The target is a nuclear transport factor 2 family protein from Pseudomonadota, possibly a single domain of it, and the starting design is a 93-residue minibinder that lays two helices against it.

Target sequence: MMSADISTSYLRSFSSGDPIVVANHVTDDFENNQMGVFGESIKGKTAYIQRLKPFLAKFKDLRYSTSNIIAEAEKVALAYDMTCSVDEHPIRMQGVMMITISDGLIRERSDYWDGLSFLMQTGMF

Starting design: MEEDSDEDDEEKEEKRRRLSGKVAKLLEENKKINKEVPTEIKKYKEKRKKGDGEDSKEDRKDFLRKLRKLSKKHHKNFRKIIKYLRKLQKLQN

Folding the sequences together gives this model.
């Protein structure tokens, strides 16, 4: 499977709302680097599952739409739009993601989402 | 001409390297901005709790001005990153 396909399959799995379905796309030593405002990074699939549980419960109807995908061997860079609902309010965020694949699974993800524009528009601080 | 084709490949590779470097630099700038924002929010919330009453309107104005400046820089960098990723995608094929 090409690295781009692995990456898009991973992001599409967030719409399942199931932490295990999402985490099945990553390695045991997965590193999730959250580079946006208030982002908290984690290491390890087990820690990732524990973080995904409250995240997927809060961010309802989550859907990624990806564009400008660049894949070179095991590395992928992409732009995305993400939509969801939080407490019945529609949310849309944009971002850039850098992904490294190992043995067909995602080993590392660095997520640069533009949450600051969202905070300034909504006043949610 | 055949030499033009070879120069095109070399020019594409050099452009790819330059664009990738620009993306990395902008991502690092935004990472730094994103680390600065929580600190500024915390400072403002703590100042508001102390009840600096008469200056609270001006403090809020100064705080919002600072956040708007950081947000504009972050968003401008983000738009450039997207533009460069689009160019890199075109160079890949």
């Amino acid at each position: 499977m090409m690295s781009a396909d692995i990456s898009t399959s991973y992001l599409r799995s967030f719409s399942s709302g199931d932490p295990i379905v999402v985490a099945n796309h990553v390695t045991d030593d997965f590193e999730n680097n959250q580079m946006g405002v208030f982002g908290e990074s984690i290491k390890g699939k087990t820690a990732y599952i524990q973080r995904l549980k409250p995240f997927l419960a809060k961010f309802k109807d989550l859907r990624y739409s990806t564009s400008n995908i660049i894949a070179e061997a095991e590395k992928v860079a992409l732009a995305y739009d993400m939509t969801c609902s939080v407490d019945e309010h529609p949310i849309r965020m944009q971002g850039v993601m850098m992904i490294t694949i190992s043995d067909g699974l995602i080993r590392e993800r660095s997520d640069y989402w533009d949450g600051l524009s969202f905070l300034m528009q909504t006043g949610m601080f | 001409m055949e030499e033009d084709s070879d120069e095109d490949d070399e020019e594409k590779e050099e452009k790819r390297r330059r664009l990738s470097g620009k993306v990395a630099k902008l991502l690092e700038e935004n990472k730094k901005i994103n680390k600065e924002v929580p600190t500024e929010i915390k400072k403002y919330k703590e100042k508001r709790k102390k009840g600096d009453g008469e200056d609270s309107k001006e403090d809020r104005k100064d705080f919002l001005r600072k956040l708007r400046k950081l947000s504009k820089k972050h968003h401008k960098n983000f738009r450039k990153i997207i533009k460069y990723l689009r160019k890199l995608q075109k160079l890949q094929n």

The binder's first helix sets Leu27 against the target's Met98 and Tyr112, while its Asn34 hydrogen-bonds to the backbone of a target loop at Met35. On the second helix, binder Phe63, Leu64 and Leu67 gather around target Phe125, His74 hydrogen-bonds to target Asp114, and Phe78 lies across the target strand from Gln94 to Val96. That helix ends near target Asn68 and Ile70.

Every structure and binding outcome here is computed, and none has been measured. Each design swaps binder residues in the baseline, the best design up to that point, and is compared with it.

## Design 1: I82V

What does trimming a side chain in the second helix with I82V do?

Prediction: The design scores above the start and becomes the baseline. Binder Ile82 only grazes the target's Asn68, Ala79 and Val96, and valine stays near the first two. Binder Leu85 also loses touch with target Val96. A smaller side chain may fit more easily, but the contacts do not explain the gain.

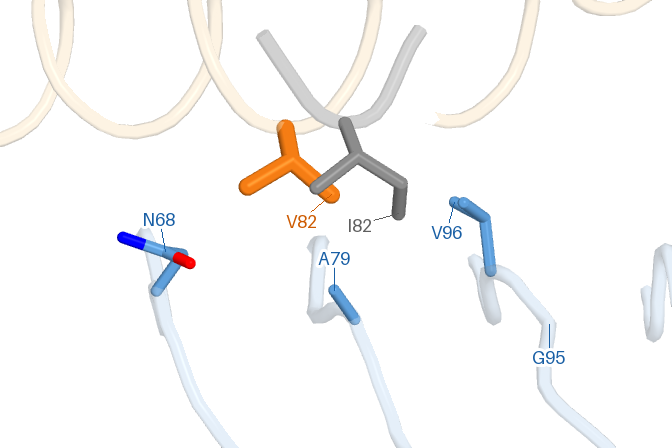
I82V beside target Asn68, Ala79 and Val96, with the old side chain gray, the new one orange and target residues blue. Throughout, dashed lines are the polar contacts of just the one model drawn; the discussion ignores those that don't recur across predictions.

## Design 2: L70F+R86L

How does the binder fare with the hydrophobic swaps L70F+R86L?

Prediction: Affinity is predicted to be lower, so the baseline stays. Binder Phe70 only brushes target Leu116, as leucine did. Leu86 settles against target Asn68, whose hydrogen bond with binder Gln89 gives way to one involving the binder's backbone at Val82. These mixed changes single out neither swap.

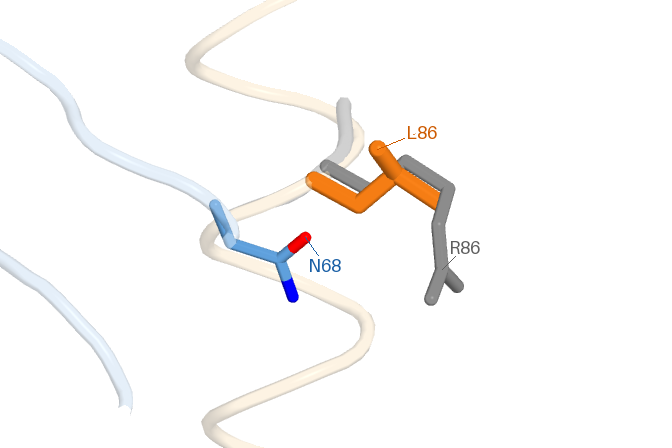
R86L next to target Asn68.

## Design 3: L67H+F78H+L85G+Q92L

What follows from L67H+F78H+L85G+Q92L, spread along the second helix?

Prediction: The design ranks far worse, with no reliable placement on the target, and is dropped. In the baseline, binder Leu67 covers target Met120 and Phe125, Phe78 covers the strand, Leu85 meets target Asn68, and Gln92 bonds to the backbone of target Ala71. Histidine is more polar, glycine tends to destabilize helices, and a leucine side chain cannot hydrogen-bond, so any of the swaps could contribute.

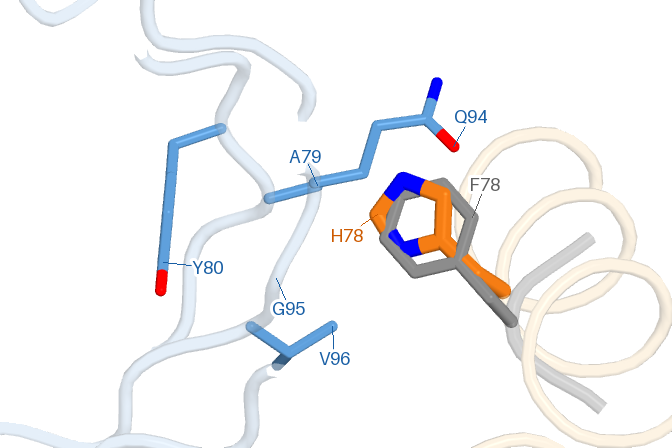
F78H with target Gln94, Gly95 and Val96.

## Design 4: F78L

Can leucine stand in for an aromatic ring in F78L?

Prediction: The modelled interaction gets weaker, and Phe78 stays. Binder Leu78 keeps target Gly95 and reaches Asp114 but lets go of Gln94 and Val96, while binder Leu27 loses target Met98. Glycine has no side chain, so the strand probably offers a flat patch that a ring covers better than a branched group.

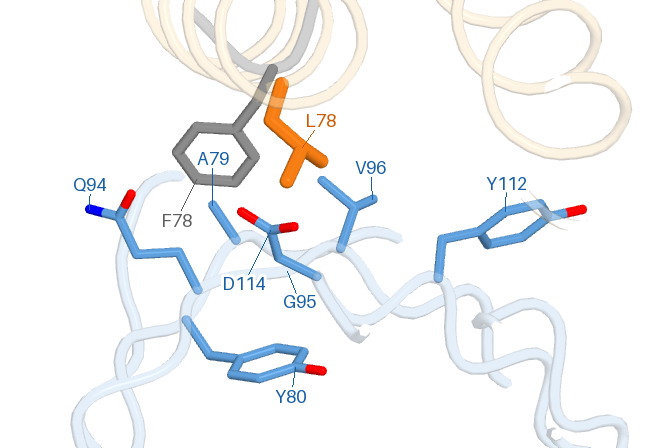
F78L near target Gln94, Gly95, Val96 and Asp114.

## Design 5: R16Y+L27I+I41K+Q89K

Where does R16Y+L27I+I41K+Q89K leave the binder?

Prediction: It scores far below the baseline and is set aside. Binder Tyr16 cannot form the salt bridge that arginine made with target Glu72. Ile27 keeps target Tyr112 but loses Val96 and Met98, Lys41 loses target Phe125, and Lys89 gives up the hydrogen bond to target Asn68. With losses at every swapped position, the cost cannot be assigned to one.

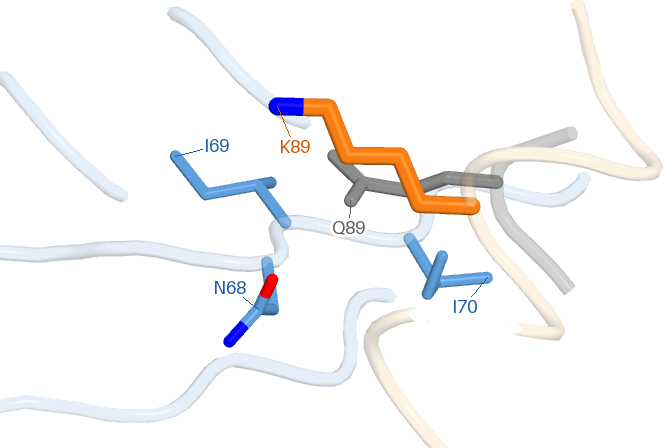
Q89K beside target Asn68, Ile69 and Ile70.

## Design 6: L64Y+Q89K

What is the effect of L64Y+Q89K, near opposite ends of the second helix?

Prediction: The predicted effect is negative, and neither swap is kept. Binder Tyr64 rests on target Phe125 just as leucine did, so the ring finds no new partner. Lys89 touches target Ile70 but loses glutamine's hydrogen bond to Asn68. Either swap could be responsible.

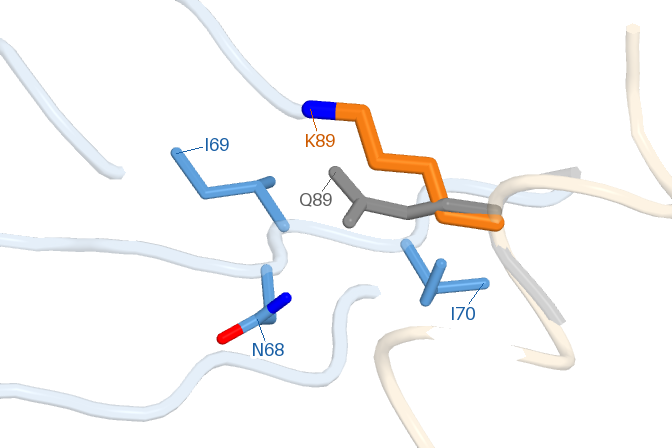
Q89K with target Asn68, Ile69 and Ile70.

## Design 7: L27K+V37L

How does the first helix respond to L27K+V37L?

Prediction: The design ranks far worse and is discarded, with its position on the target left uncertain. Binder Leu27 had nestled among target Val96, Met98 and Tyr112, a greasy setting that probably suits a charge poorly. Binder Val37 had touched the target's own Val37 and Leu116, where a larger leucine might cause crowding.

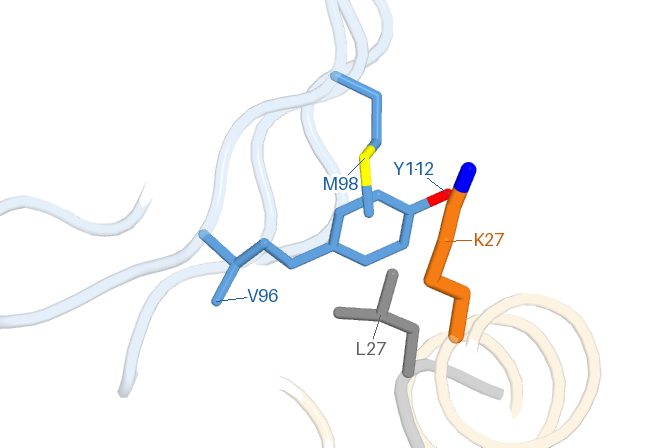
L27K near target Val96, Met98 and Tyr112.

## Design 8: I33M+P38E+L67F+H75T

What happens when both helices change through I33M+P38E+L67F+H75T?

Prediction: The modelled interaction gets stronger, and all these swaps enter the baseline. Binder Phe67 keeps leucine's partners, target Met120 and Phe125, and adds Leu116 and Leu119, a hydrophobic cluster well suited to a large ring. Glu38 retains proline's contacts and adds a hydrogen bond to the backbone of target Phe38. Thr75 bonds to target Asp114, which histidine only skimmed, while Met33, like isoleucine, makes no lasting contact.

Elsewhere, binder Phe78 extends to target Tyr112 and Trp113, and binder Leu27 withdraws from target Val96 and Met98. The gain belongs to the set as a whole.

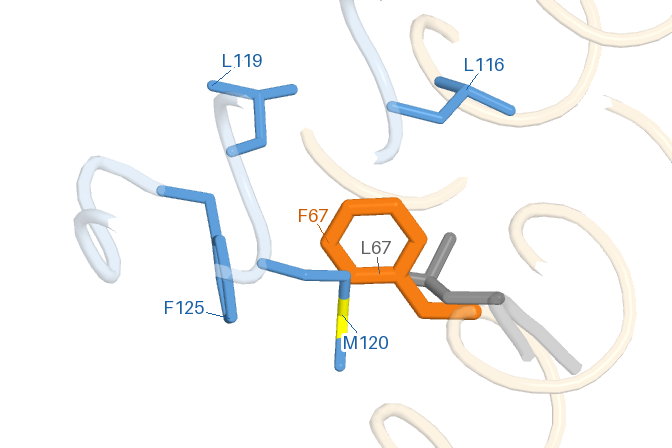
L67F among target Leu116, Leu119, Met120 and Phe125.

## Design 9: L27F

What does an aromatic ring in the first helix do in L27F?

Prediction: The design scores below the baseline, so Leu27 remains. Binder Phe27 reaches target Val96 and Met98 as well as Tyr112, the one partner leucine now has. The wider contact does not explain the drop, though the ring may be an awkward fit.

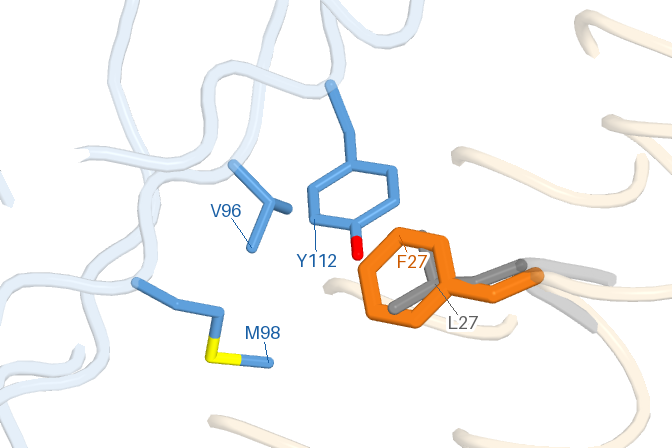
L27F against target Val96, Met98 and Tyr112.

## Design 10: L27N+I81V

How does the pair L27N+I81V compare?

Prediction: Predicted affinity is far lower, and the baseline holds. Binder Asn27 still touches target Tyr112, and Val81 sits more firmly on target Val96 than isoleucine did. However, binder Thr75 loses its bond to target Asp114, and Phe78 loses target Tyr112 and Trp113. A polar amide beside a hydrophobic patch may unsettle the region, although I81V could share the blame.

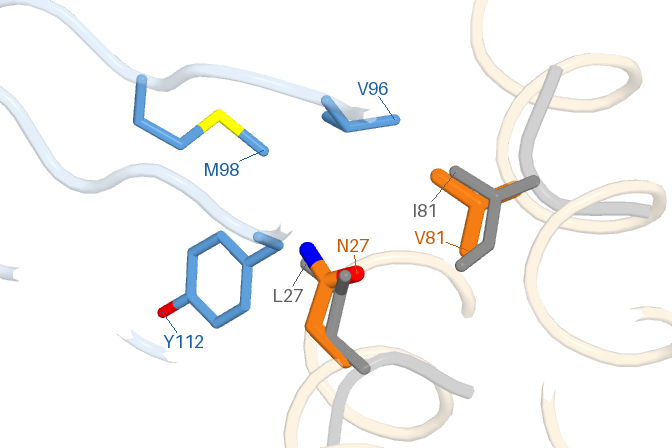
L27N+I81V near target Val96, Met98 and Tyr112.

## Design 11: N34K

What comes of placing lysine against the target's loop with N34K?

Prediction: It ranks worse, and Asn34 is retained. Binder Lys34 lies along target Met35, Gly36 and Val37 but lacks asparagine's hydrogen bond to the Met35 backbone. The short amide probably has the reach and geometry for that bond, whereas lysine is long and flexible.

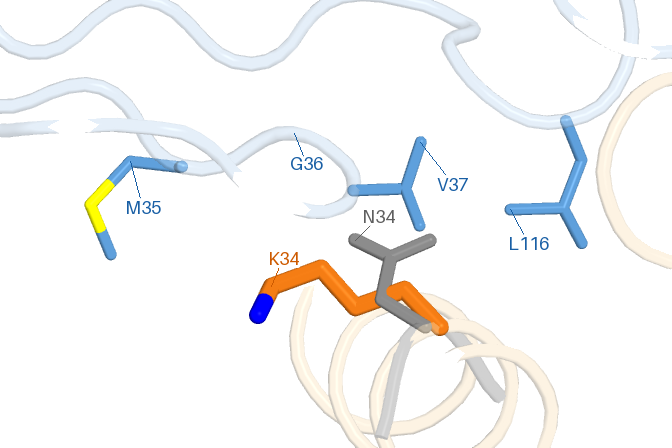
N34K beside target Met35, Gly36 and Val37.

## Design 12: F78Y

What difference does one hydroxyl group make in F78Y?

Prediction: The predicted effect is negative, leaving the baseline unchanged. Binder Tyr78 keeps most of phenylalanine's contacts and hydrogen-bonds to the backbone of target Tyr112 and Trp113, but binder Thr75 loses its bond to target Asp114. The new bonds may not repay that loss and the cost of removing water from the hydroxyl.

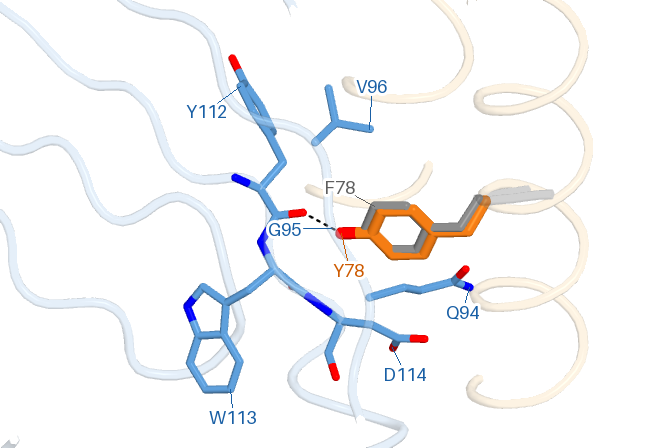
F78Y with target Val96, Tyr112, Trp113 and Asp114.

## Design 13: F67L+F78L

How do leucines compare with phenylalanines in F67L+F78L?

Prediction: The modelled interaction gets weaker, so both rings stay. Binder Leu67 no longer reaches target Leu116 or Leu119, and Leu78 keeps only target Asp114 from the ring's broad footprint. F78L was already unfavorable alone, so this design does not reveal the separate worth of Phe67.

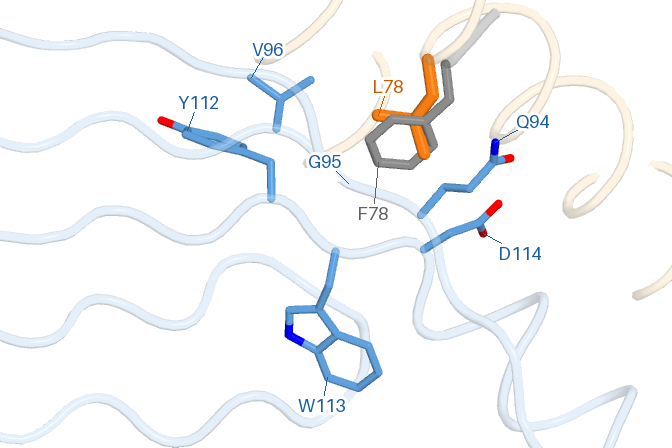
F78L near target Gly95, Tyr112, Trp113 and Asp114.

## Design 14: F78N

What does a small polar side chain do over the strands in F78N?

Prediction: The design scores far below the baseline and is not kept. Binder Asn78 just brushes target Asp114 and abandons Gln94, Gly95, Val96, Tyr112 and Trp113. Together with the leucine and tyrosine results, this suggests that the site favors a side chain that is both broad and nonpolar.

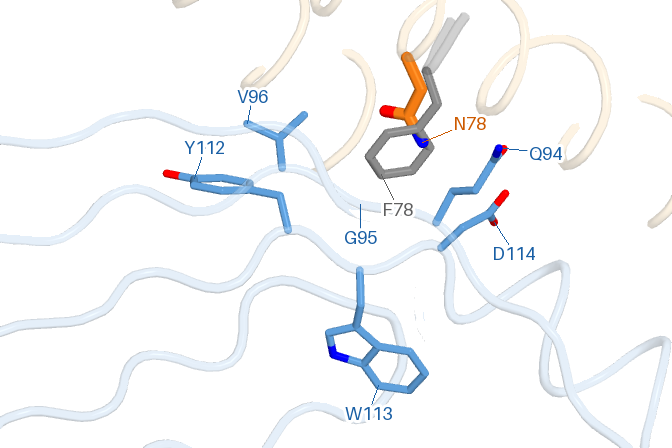
F78N with target Gln94, Val96, Tyr112 and Asp114.

## Design 15: V37A+Q89K

What results from combining a shorter side chain and a charge in V37A+Q89K?

Prediction: Predicted affinity is higher, making this the new baseline. Binder Ala37 still touches target Leu116, and binder Leu70 now rests against it too. Lys89 keeps glutamine's hydrogen bond to the backbone of target Ile69 but loses Asn68. Alanine favors helices and may let the binder settle closer, yet neither swap is tested alone. Q89K also appeared in designs that ranked worse, so context matters.

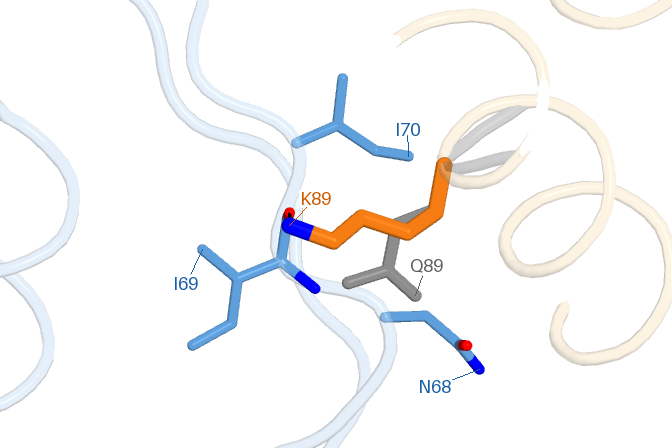
Q89K alongside target Asn68, Ile69 and Ile70.

## Design 16: L27Y+H74V+T75Q+F78I

How does the middle of the interface take L27Y+H74V+T75Q+F78I?

Prediction: The design ranks far worse, yields no dependable bound arrangement, and is dropped. The swaps replace both binder residues that hydrogen-bond to target Asp114, remove the ring over the strands, and enlarge the side chain beside target Tyr112. Other swaps at binder positions 27 and 78 were unfavorable alone, so the roles of His74 and Thr75 remain unresolved.

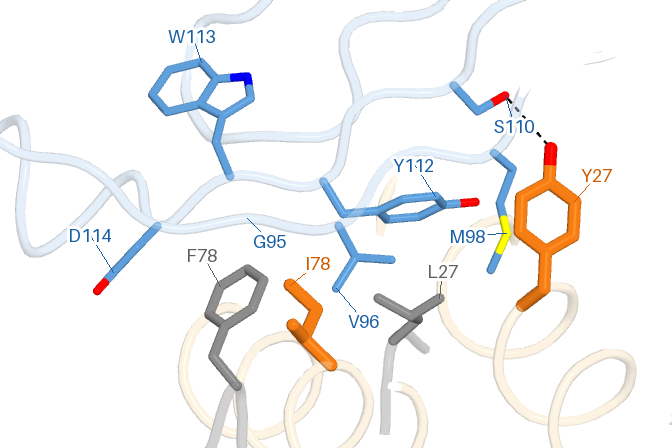
F78I and L27Y near target Val96, Met98, Tyr112 and Asp114.

## Design 17: K45R+R68E+R86K+K89E

What does rearranging charged residues with K45R+R68E+R86K+K89E do?

Prediction: The design ranks about the same, and the baseline is kept. Binder Arg45 and Lys86 touch the target only lightly, like their predecessors, and Glu68 leans on target Met120 as arginine did. Glu89 exchanges the bond to the target's Ile69 backbone for one to Asn68. These positions seem tolerant of either residue, though opposing effects could cancel.

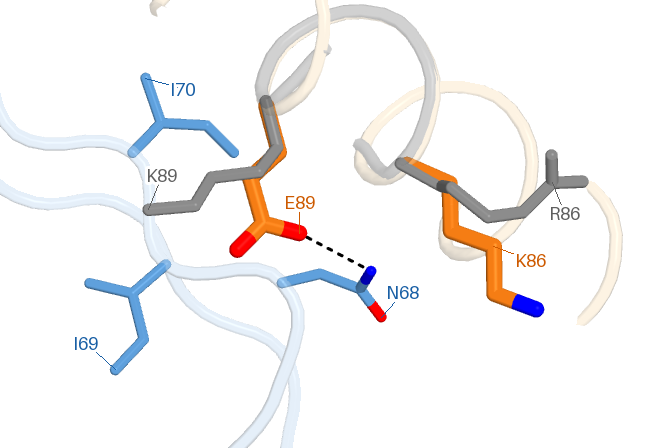
K89E and R86K near target Asn68, Ile69 and Ile70.

## Design 18: M33R+F63H+L85F+L88R

What is the outcome of M33R+F63H+L85F+L88R?

Prediction: It scores far below the baseline and is set aside. Binder Phe85 spreads beyond target Ile70 and Val96 onto Asn68, Ala77, Leu78 and Ala79, and Arg88 adds a salt bridge to target Glu72. Meanwhile His63 loses phenylalanine's contact with target Phe125, Lys89 loses its bond to target Ile69, and Arg33 stays marginal. The losses or crowding by the new ring may outweigh the additions, but no swap is isolated.

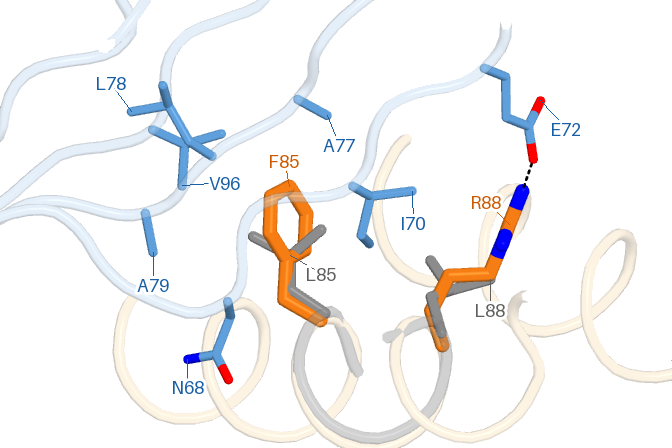
L85F and L88R with target Ile70, Glu72, Ala79 and Val96.

## The final design

The best overall is design 15, carrying I33M+V37A+P38E+L67F+H75T+I82V+Q89K. It ranks far better than the start, and its interface is predicted with confidence.

Final sequence: MEEDSDEDDEEKEEKRRRLSGKVAKLLEENKKMNKEAETEIKKYKEKRKKGDGEDSKEDRKDFLRKFRKLSKKHTKNFRKIVKYLRKLKKLQN

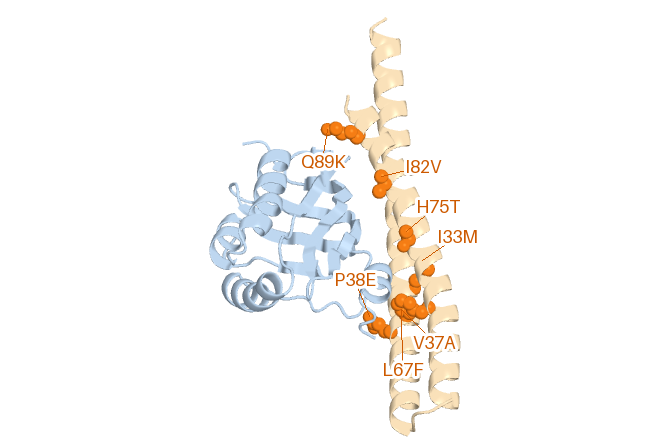
The final complex, with the target pale blue, the binder pale orange and side chains that differ from the start as orange spheres.

## What this target wants

The predictions most clearly favor phenylalanine at binder position 78, spanning the target's Gln94 to Val96 and Tyr112 to Asp114. They also favor a medium-sized aliphatic leucine at binder position 27 beside target Tyr112, asparagine at 34 to bond with the target's Met35 backbone, and valine over isoleucine at 82.

Other preferences rest on combined swaps and are less certain. The target's Leu116, Leu119, Met120 and Phe125 appear to suit hydrophobic cover from binder Ile41, Phe63, Leu64 and Phe67, with a small Ala37 nearby. Binder His74 and Thr75 supply hydrogen bonds to target Asp114, and Glu38 bonds to the target's Phe38 backbone. Binder Leu85 and Leu88 cover target Ile70, while position 89 seems to accept several polar side chains.

The predictions argue against shrinking the ring at binder position 78 or adding a hydroxyl to it, against more bulk at 27, and against lysine at 34. Designs that put polar or charged groups into the hydrophobic contacts generally fare poorly. Extra contacts alone are an unreliable guide, since Phe27 and Tyr78 each add some and still lower the predicted affinity.